The target is glyceraldehyde-3-phosphate dehydrogenase (NAD(P)(+)) (phosphorylating), an enzyme of central carbon metabolism. The site is an exposed β-sheet face and its neighbouring loops, with hydrophobic patches bordered by charged residues.

Target sequence: MVESTGRFTDRKGASKHLKAGAKKVLLSAPGKNPDITIVKGVNEHLYDKGKHHIISNASCTTNCLAPIVKVLNDNFGIDVGFMVTVHAYTADQRIVDGPHKDLRRARSAALSIVPTTTGAAKAVAEVIPALKGKIDGMAMRVPVADGSIVDFVCELEKKPSIAEINQVFKTISQHELKGIIEYSEDSLVSADIIGNPHSSIFDSQLTRTLPIPEHEMVEIVGWYDNEWGYSNRVVDVMQIL

The starting design is a 74-residue minibinder with three helices: DRIRRLARMAIAIIRRRFPGITAEELLELVEIAEERMANGGFDVDDDVDYDDEEFVKEVAELYEAMKEIIEEEQ

Predicted structure:
């Protein structure tokens, strides 16, 4: 029997399900101290049925970012990178401001952006350990119904052209990462993403170089349906268990 | 130096995602993120270990570097 939980679940809570007779516990969110964190398309081959009983499927943002980062690192080598997710507000989110006497917060809400700390980029190191200490990130919550973006800027060791980067993603989306990464040449907006089951929709129109002092950086953009894409990954991981 | 590289990347992304954002508006976003972290405000879709002292320290240093860079550009 496989149990699925979608909340802030630690090992102690997950162990109660095992003691109650479940053979596996799948955390449909990042978990504290799982036996393994799995992102489909990145590290699911490391799953050991005999050893791994508490499994995390990470977050929707990590599921979008990690395949992109794996492709970049495998082909070009990542030295350092930073991710900003522009993430949809959902009706169920309970981002609660502290005591609020400050009209400046009301003006920031009028800008319709809620900046927040996220560990989703750092969590990539749980599934790609070679990148520990190299990747970090931040989140910007915006008032859209569904459909989120990951914007990733990095320094690559091999210095490929934009065309070389795009071709690698086009090829791998048709083969090894088919169903995980979709390659798009369309002019996408968040509304176009709704209902797409891929973990990441690579936006080839937005691949570019950024002039940052003393470094040439590359910008990669991936879109995702933060609800439907992630739900598909939860089902995929349950089938592996 | 690594923290300032990350801060420049963060600023660059935010400016590209929100074209026309002013330095004052960008500083405000960073200050809100700092205040939320200090008050335990989290991204509810992300199970982040805010008890990790190294992570919290690194994020605090990142936010300070971002503010310094934005102010230098004014």
């Amino acid at each position: 029997m496989v149990e699925s939980t979608g909340r802030f679940t630690d090992r102690k809570g997950a162990s109660k399900h095992l003691k109650a007779g479940a053979k596996k516990v799948l955390l449909s969110a990042p978990g504290k101290n799982p036996d393994i964190t799995i992102v489909k398309g990145v590290n699911e081959h490391l799953y050991d049925k005999g050893k791994h009983h508490i499994i995390s499927n990470a977050s929707c943002t990590t599921n979008c970012l990690a395949p992109i980062v794996k492709v970049l690192n495998d082909n070009f080598g990542i030295d350092v990178g930073f991710m900003v997710t522009v993430h949809a507000y959902t009706a169920d989110q309970r981002i609660v401001d502290g005591p609020h006497k400050d009209l400046r917060r009301a003006r920031s809400a009028a800008l319709s952006i809620v900046p927040t700390t996220t560990g989703a980029a750092k969590a990539v190191a749980e599934v790609i350990p070679a990148l520990k200490g190299k990747i970090d990130g931040m989140a910007m919550r915006v008032p859209v119904a569904d459909g989120s973006i990951v914007d990733f800027v990095c320094e690559l060791e091999k210095k490929p052209s934009i065309a070389e980067i795009n071709q690698v993603f086009k090829t791998i989306s048709q083969h090894e990462l088919k169903g995980i990464i979709e390659y798009s040449e369309d002019s996408l907006v968040s509304a176009d993403i709704i209902g797409n089951p891929h973990s990441s929709i690579f936006d080839s129109q937005l691949t570019r170089t950024l002039p940052i002092p003393e470094h040439e950086m590359v910008e990669i953009v991936g879109w995702y349906d933060n609800e439907w894409g992630y739900s598909n990954r939860v089902v995929d991981v349950m089938q592996i268990l | 130096d690594r923290i300032r590289r990350l801060a420049r990347m963060a600023i660059a992304i935010i400016r590209r995602r929100f074209p026309g954002i002013t330095a004052e508006e960008l500083l405000e976003l960073v200050e809100i993120a700092e205040e939320r972290m200090a008050n335990g405000g989290f991204d509810v879709d992300d199970d982040v270990d805010y008890d990790d002292e190294e992570f919290v320290k690194e994020v605090a240093e990142l936010y300070e570097a971002m503010k310094e860079i934005i102010e230098e550009e004014q």

All structures and binding effects here are computed predictions, and none is an experimental finding. Each round mutates the working design, meaning the best one so far. Mutated residues always belong to the binder.

## Round 1: Glu35→Asp and Met37→Val

Binding-wise, the Glu35→Asp, Met37→Val variant is predicted to be impaired. Glu35 in helix 2 forms a salt bridge with the target's Arg105, which the shorter Asp does not keep. Position 37 only grazes target Thr117, whether Met or Val. Lost reach at 35 is a plausible cause, but the mutations are not tested separately. Neither is kept.

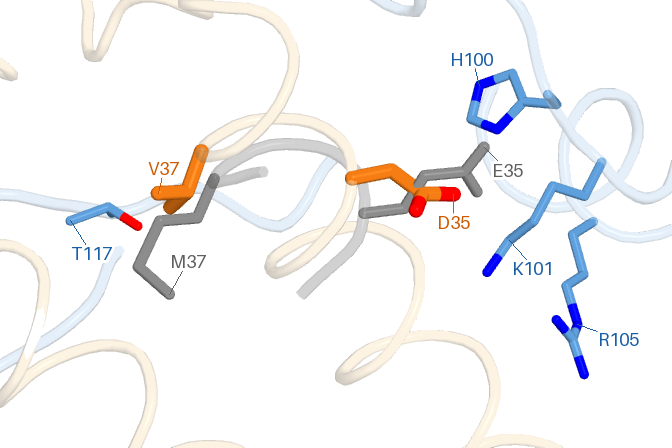
Glu35→Asp and Met37→Val near target Arg105 and Thr117, with old side chains gray, new ones orange and target residues blue. In every panel, a dashed line is a polar contact in that particular model; the description keeps to bonds found in a majority of the models.

## Round 2: Leu29→Phe

The binder bearing Leu29→Phe is expected to stick to the target worse than the working design. Leu29 in helix 2 rests against the target's Ile113 and Pro115. Phe keeps Pro115 but trades Ile113 for Met140, while the binder's Phe18 loses target Val86 and Val142. The larger ring may disturb its neighbour's fit, and Leu stays.

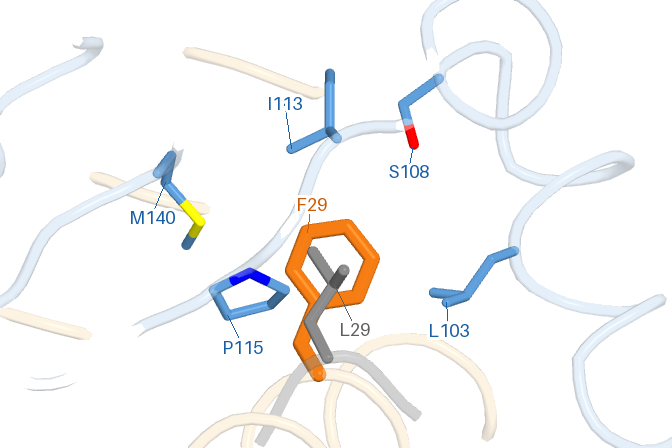
Leu29→Phe with target Ile113, Pro115 and Met140.

## Round 3: Arg2→Glu

Arg2→Glu is a large predicted loss for binding. Arg2, at the start of helix 1, hydrogen-bonds to the backbone of target Gly133. Glu cannot donate that bond to a carbonyl, and it reverses the charge. That may be the cause, though the variant cannot be placed reliably on the target, so its contacts are unknown. Arg stays.

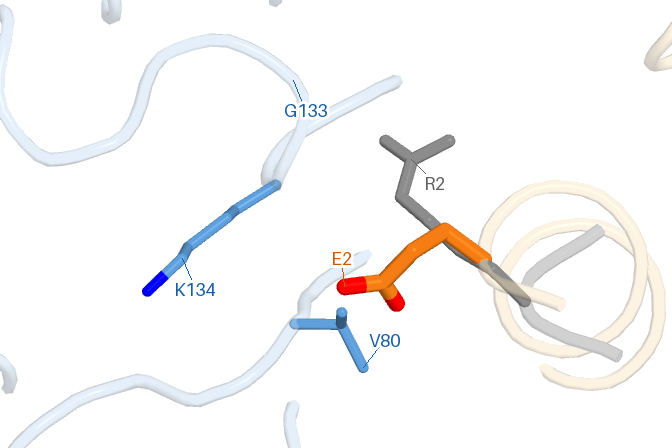
Arg2→Glu beside target Val80, Gly133 and Lys134.

## Round 4: Arg8→Trp

Versus the working design, Arg8→Trp is predicted to bind far worse. Arg8 in helix 1 has no consistent contact with the target, and the variant yields no trustworthy binding arrangement, so contacts do not explain this. A bulky ring might disturb the helix's seating or the binder's fold. The mutation is dropped.

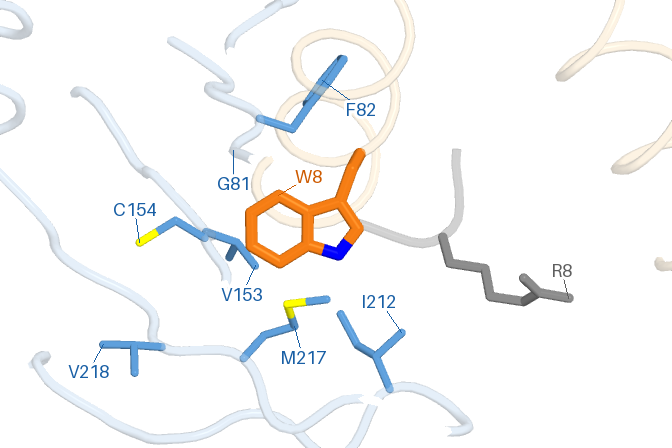
Arg8→Trp, laid onto the earlier design's pose, with target Phe82, Val153, Ile212 and Met217.

## Round 5: Gly41→Glu

In the model, the Gly41→Glu variant shows improved binding. Position 41, in the long loop after helix 2, only brushes target Thr116, and Glu adds just a glancing contact with Asp97.

The clearer changes are nearby. The binder's Arg36, Asp43 and Asp47 gain hydrogen bonds to the target's Pro115 backbone, Thr118 and Ser56 respectively, while its Tyr50 loses one to the Thr117 backbone. Replacing a flexible glycine may settle the loop differently. This becomes the working design.

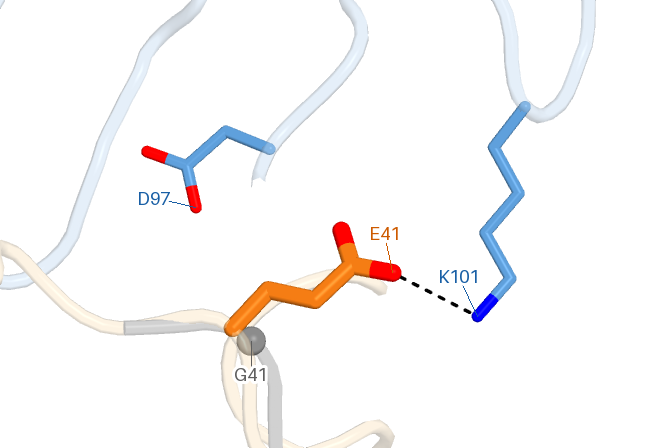
Gly41→Glu near target Asp97 and Lys101.

## Round 6: Asn39→Pro and Leu62→Tyr

The binder bearing Asn39→Pro and Leu62→Tyr is predicted to stick far worse than the working design, and its placement is uncertain. Asn39 in helix 2 makes no lasting target contact, while Leu62 in helix 3 leans on target Phe82. Proline could distort the helix, Tyr could crowd the interface, or both. The pair is discarded.

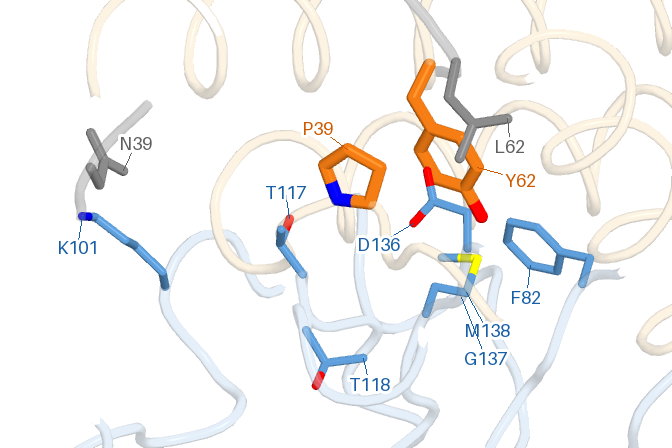
Leu62→Tyr and Asn39→Pro, laid onto the earlier design's pose, with target Phe82, Lys101, Asp136 and Met138.

## Round 7: Ile13→Gly

Ile13→Gly is a large loss for modelled binding. Ile13 in helix 1 nestles against the target's Phe82, Met83, Val84, Asp151 and Val153, and Gly only skims that surface. The binder's Arg17 also loses its salt bridge to target Glu219. Removing the side chain probably leaves a cavity, and glycine tends to destabilize helices. Ile stays.

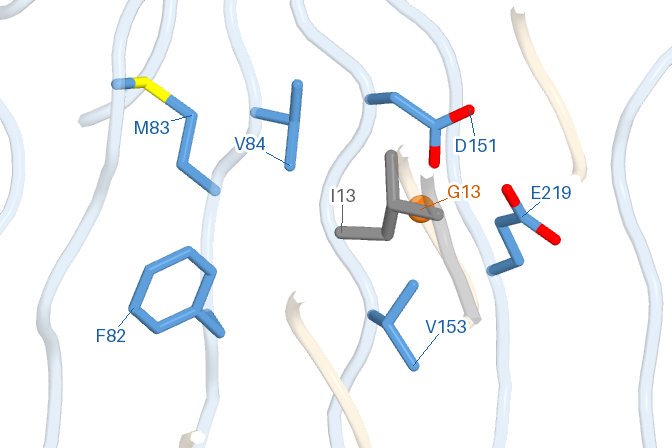
Ile13→Gly over target Phe82, Met83, Val84, Asp151 and Val153.

## Round 8: Asp45→Glu and Leu62→Ala

Versus the working design, Asp45→Glu with Leu62→Ala is computed to bind worse. Loop residue 45 keeps its backbone hydrogen bond to target Ser59, but Ala62 no longer reaches target Phe82. The missing hydrophobic contact is a reasonable suspect, although the loop's hydrogen bonds also rearrange and neither mutation is isolated. Both are dropped.

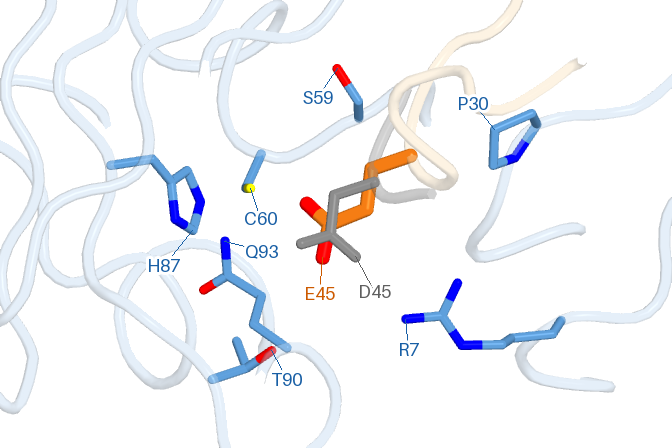
Asp45→Glu with target Ser59, Cys60, His87 and Thr90.

## Round 9: Tyr50→Gly

Predicted binding of the Tyr50→Gly variant is essentially unchanged. Tyr50 in the long loop hydrogen-bonds to the backbone of target Gly119, whereas Gly holds no contact. Other loop contacts shift, with the binder's Asp45 gaining a hydrogen bond to target His87, so the loop may be able to compensate. With no gain, Tyr stays.

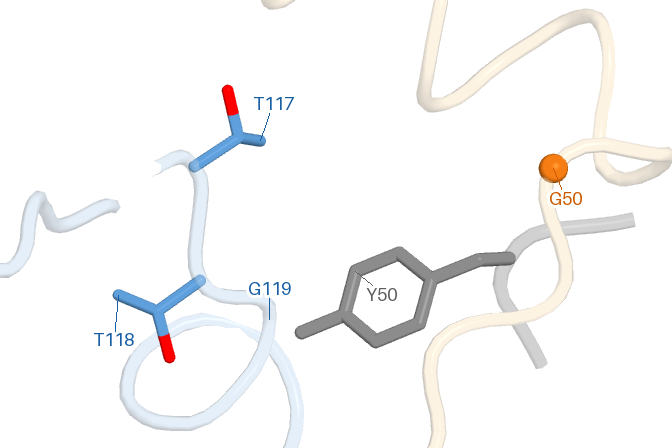
Tyr50→Gly beside target Thr117, Thr118 and Gly119.

## Round 10: Ala33→Gly and Glu58→Asp

The binder bearing Ala33→Gly and Glu58→Asp should, by prediction, stick worse than the working design. Ala33 in helix 2 sits against target Pro115, which Gly hardly reaches. Position 58 in helix 3 keeps its salt bridge to target Lys122. The lost methyl group may matter, but both replacements also favor helices less, so the cause is unresolved. Neither is kept.

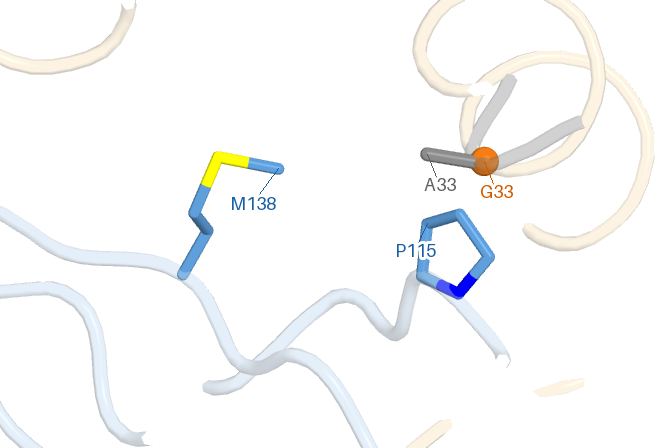
Ala33→Gly near target Pro115 and Met138.

## Round 11: Phe18→Tyr and Asp45→Ser

Phe18→Tyr with Asp45→Ser is a predicted loss for binding. Phe18, just after helix 1, lies against the target's Leu111, Ile113 and Met140, and Tyr retains only Ile113. Residue 45 swaps its backbone hydrogen bond with target Ser59 for a hydrogen bond to Arg141. A hydroxyl may suit the greasy patch poorly, though either mutation could be responsible. The working design stands.

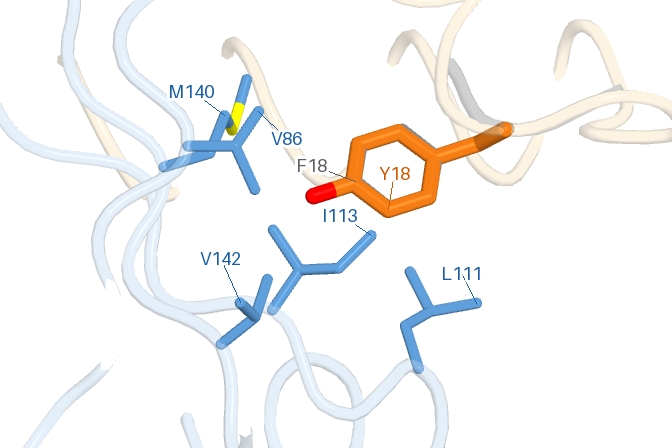
Phe18→Tyr among target Val86, Leu111, Ile113, Met140 and Val142.

## Round 12: Ile32→Val

Versus the working design, Ile32→Val is expected to bind about equally well. Ile32 in helix 2 touches the target's Arg105 and Pro115, and the smaller Val keeps only Pro115. That suggests the contact with Arg105 adds little. Ile is retained.

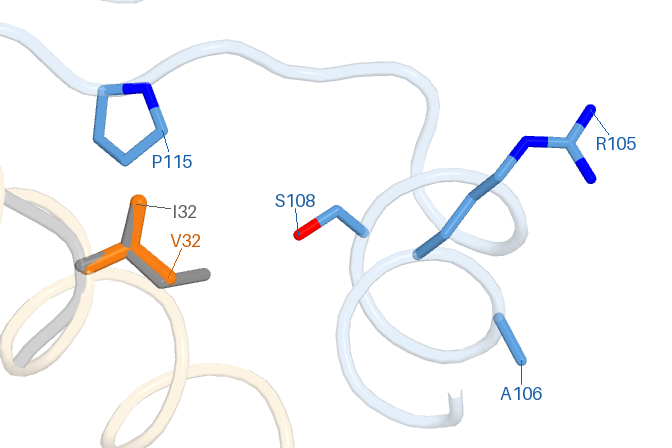
Ile32→Val with target Arg105 and Pro115.

## Round 13: Glu25→Pro and Arg36→Glu

Binding-wise, the Glu25→Pro, Arg36→Glu variant is severely impaired in the model. Both positions are in helix 2, and 25 stays clear of the target. Arg36 forms a salt bridge with target Asp97, lies along Val114 and hydrogen-bonds to the Pro115 backbone. Glu keeps only a faint touch on Pro115. Charge reversal near Asp97 is a likely cost, but proline may also distort the helix. Both are dropped.

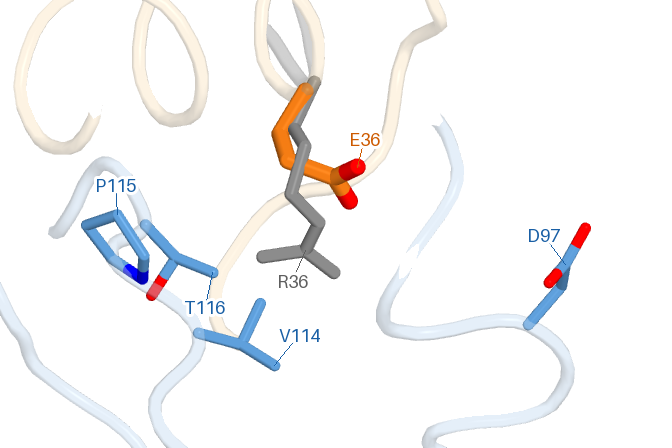
Arg36→Glu with target Asp97, Val114, Pro115 and Thr116.

## Round 14: Leu6→Met and Glu28→Arg

The binder bearing Leu6→Met and Glu28→Arg is predicted to stick about as well as the working design. Leu6 in helix 1 contacts the target's Val80, Phe82 and Asp136, and the longer Met adds Lys134 and Ile135. Glu28 in helix 2 has only marginal contacts, while Arg brings a positive charge close to target Arg105. Extra packing and repulsion may cancel, or both may be minor. The pair is not adopted.

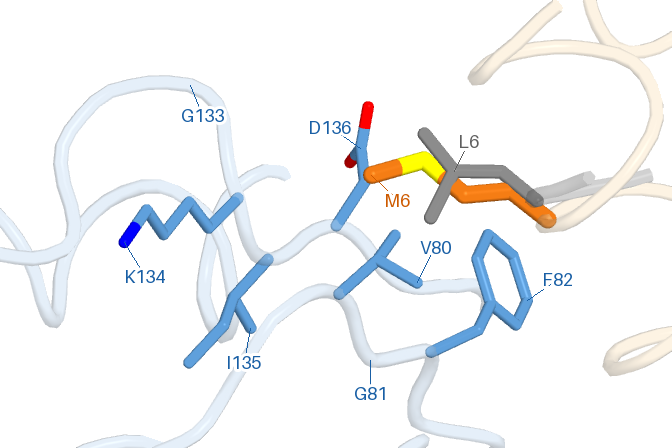
Leu6→Met with target Val80, Phe82, Lys134, Ile135 and Asp136.

## Round 15: Leu6→Met and Leu62→Ile

Leu6→Met with Leu62→Ile is a computed gain for binding. Met6 again extends to the target's Lys134 and Ile135, while Ile62 keeps target Phe82 and adds Asp136. Together they plausibly fill the surface around Phe82 more completely. Neither is tested alone, so the credit belongs to the pair, and both enter the working design.

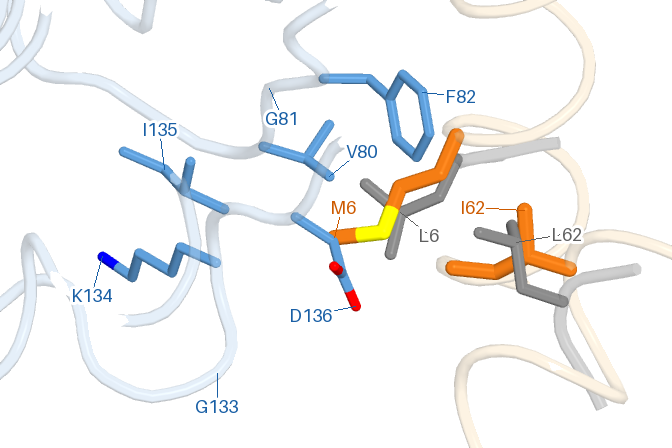
Leu6→Met and Leu62→Ile around target Phe82, Lys134, Ile135 and Asp136.

## Round 16: Asp47→Tyr

Versus the working design, Asp47→Tyr is predicted to bind better. Asp47 in the long loop hydrogen-bonds to the target's Ser59 and Thr62. Tyr gives up those bonds and lies against target Gly119 and Ala123, small residues that leave room for a ring.

The binder's Asp46 also shifts, exchanging hydrogen bonds to target Thr118, Gly119 and Ala120 for one to Thr61, and its Val48 reaches target Pro30. The gain could come from the ring or from the repositioned loop. Tyr47 is carried forward.

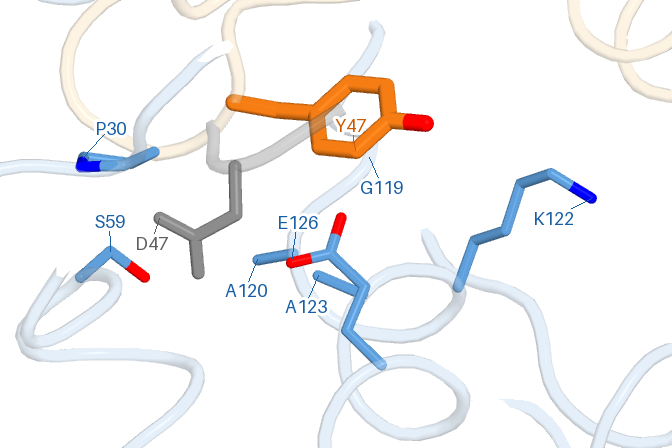
Asp47→Tyr with target Ser59, Gly119, Ala120 and Ala123.

## Round 17: Asp46→Gly

Modelled binding of the Asp46→Gly variant is impaired. Asp46 contacts the target's Ser59 and Ala120 and hydrogen-bonds to Thr61, while Gly only skims Thr118 and Ala120. The binder's Tyr47 and Val48 also lose their packing, which suggests that Asp46 holds this stretch of loop in place. Asp stays.

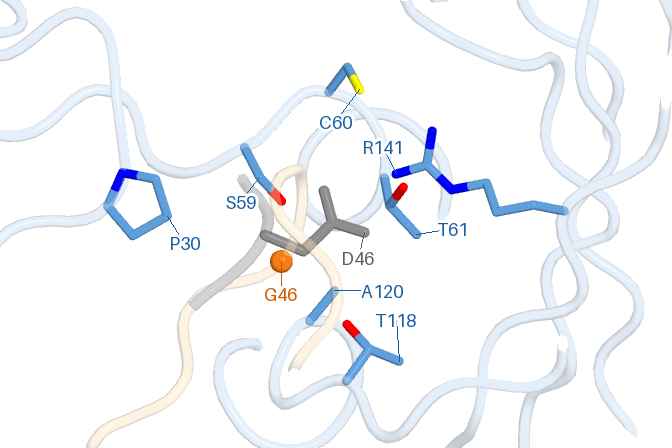
Asp46→Gly with target Ser59, Thr61, Thr118 and Ala120.

## The final design

The best design overall comes from round 16 and carries Leu6→Met, Gly41→Glu, Asp47→Tyr and Leu62→Ile. It is predicted to bind far better than the starting design, and its interface is modelled with confidence.

Final sequence: DRIRRMARMAIAIIRRRFPGITAEELLELVEIAEERMANGEFDVDDYVDYDDEEFVKEVAEIYEAMKEIIEEEQ

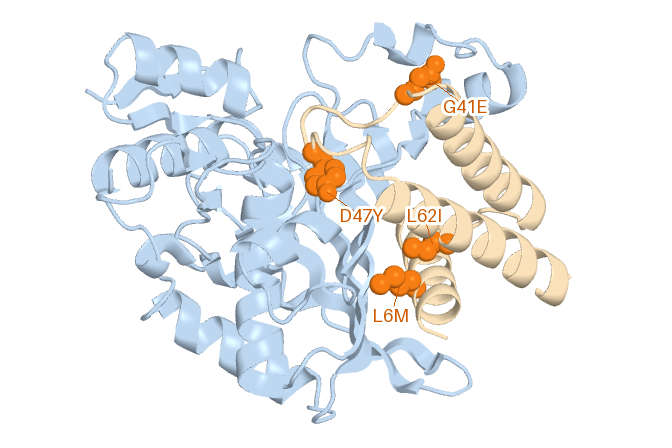
The final complex, with the target pale blue, the binder pale orange and side chains that differ from the start shown as orange spheres.

## What this target wants from a binder

The predictions favor hydrophobic coverage of the target's sheet around Phe82. Ile13 has the most direct support, and Met6 with Ile62 improves on the original leucines. Beside these, the target's Ile113, Pro115 and Met140 appear to suit Phe18, Leu29 and Ala33. Phe is too disruptive at 29, while position 32 accepts Ile or Val.

At the edges, the favored designs keep Arg2 by the target's Gly133 backbone and Arg36 by its Pro115 backbone. The binder's Arg5, Arg16 and Arg17 pair with acidic target residues, though no round tests them. In the long loop, the predictions favor Glu over Gly at 41, a hydrogen-bonding Asp at 46 and an aromatic Tyr at 47, while Tyr50 appears dispensable.

They argue against Gly at 13 or 46, Glu at 2 and Trp at 8. Helix prolines, Glu at 36, Tyr at 18, Gly at 33 and Ala or Tyr at 62 are also suspect, but each is seen only alongside another mutation.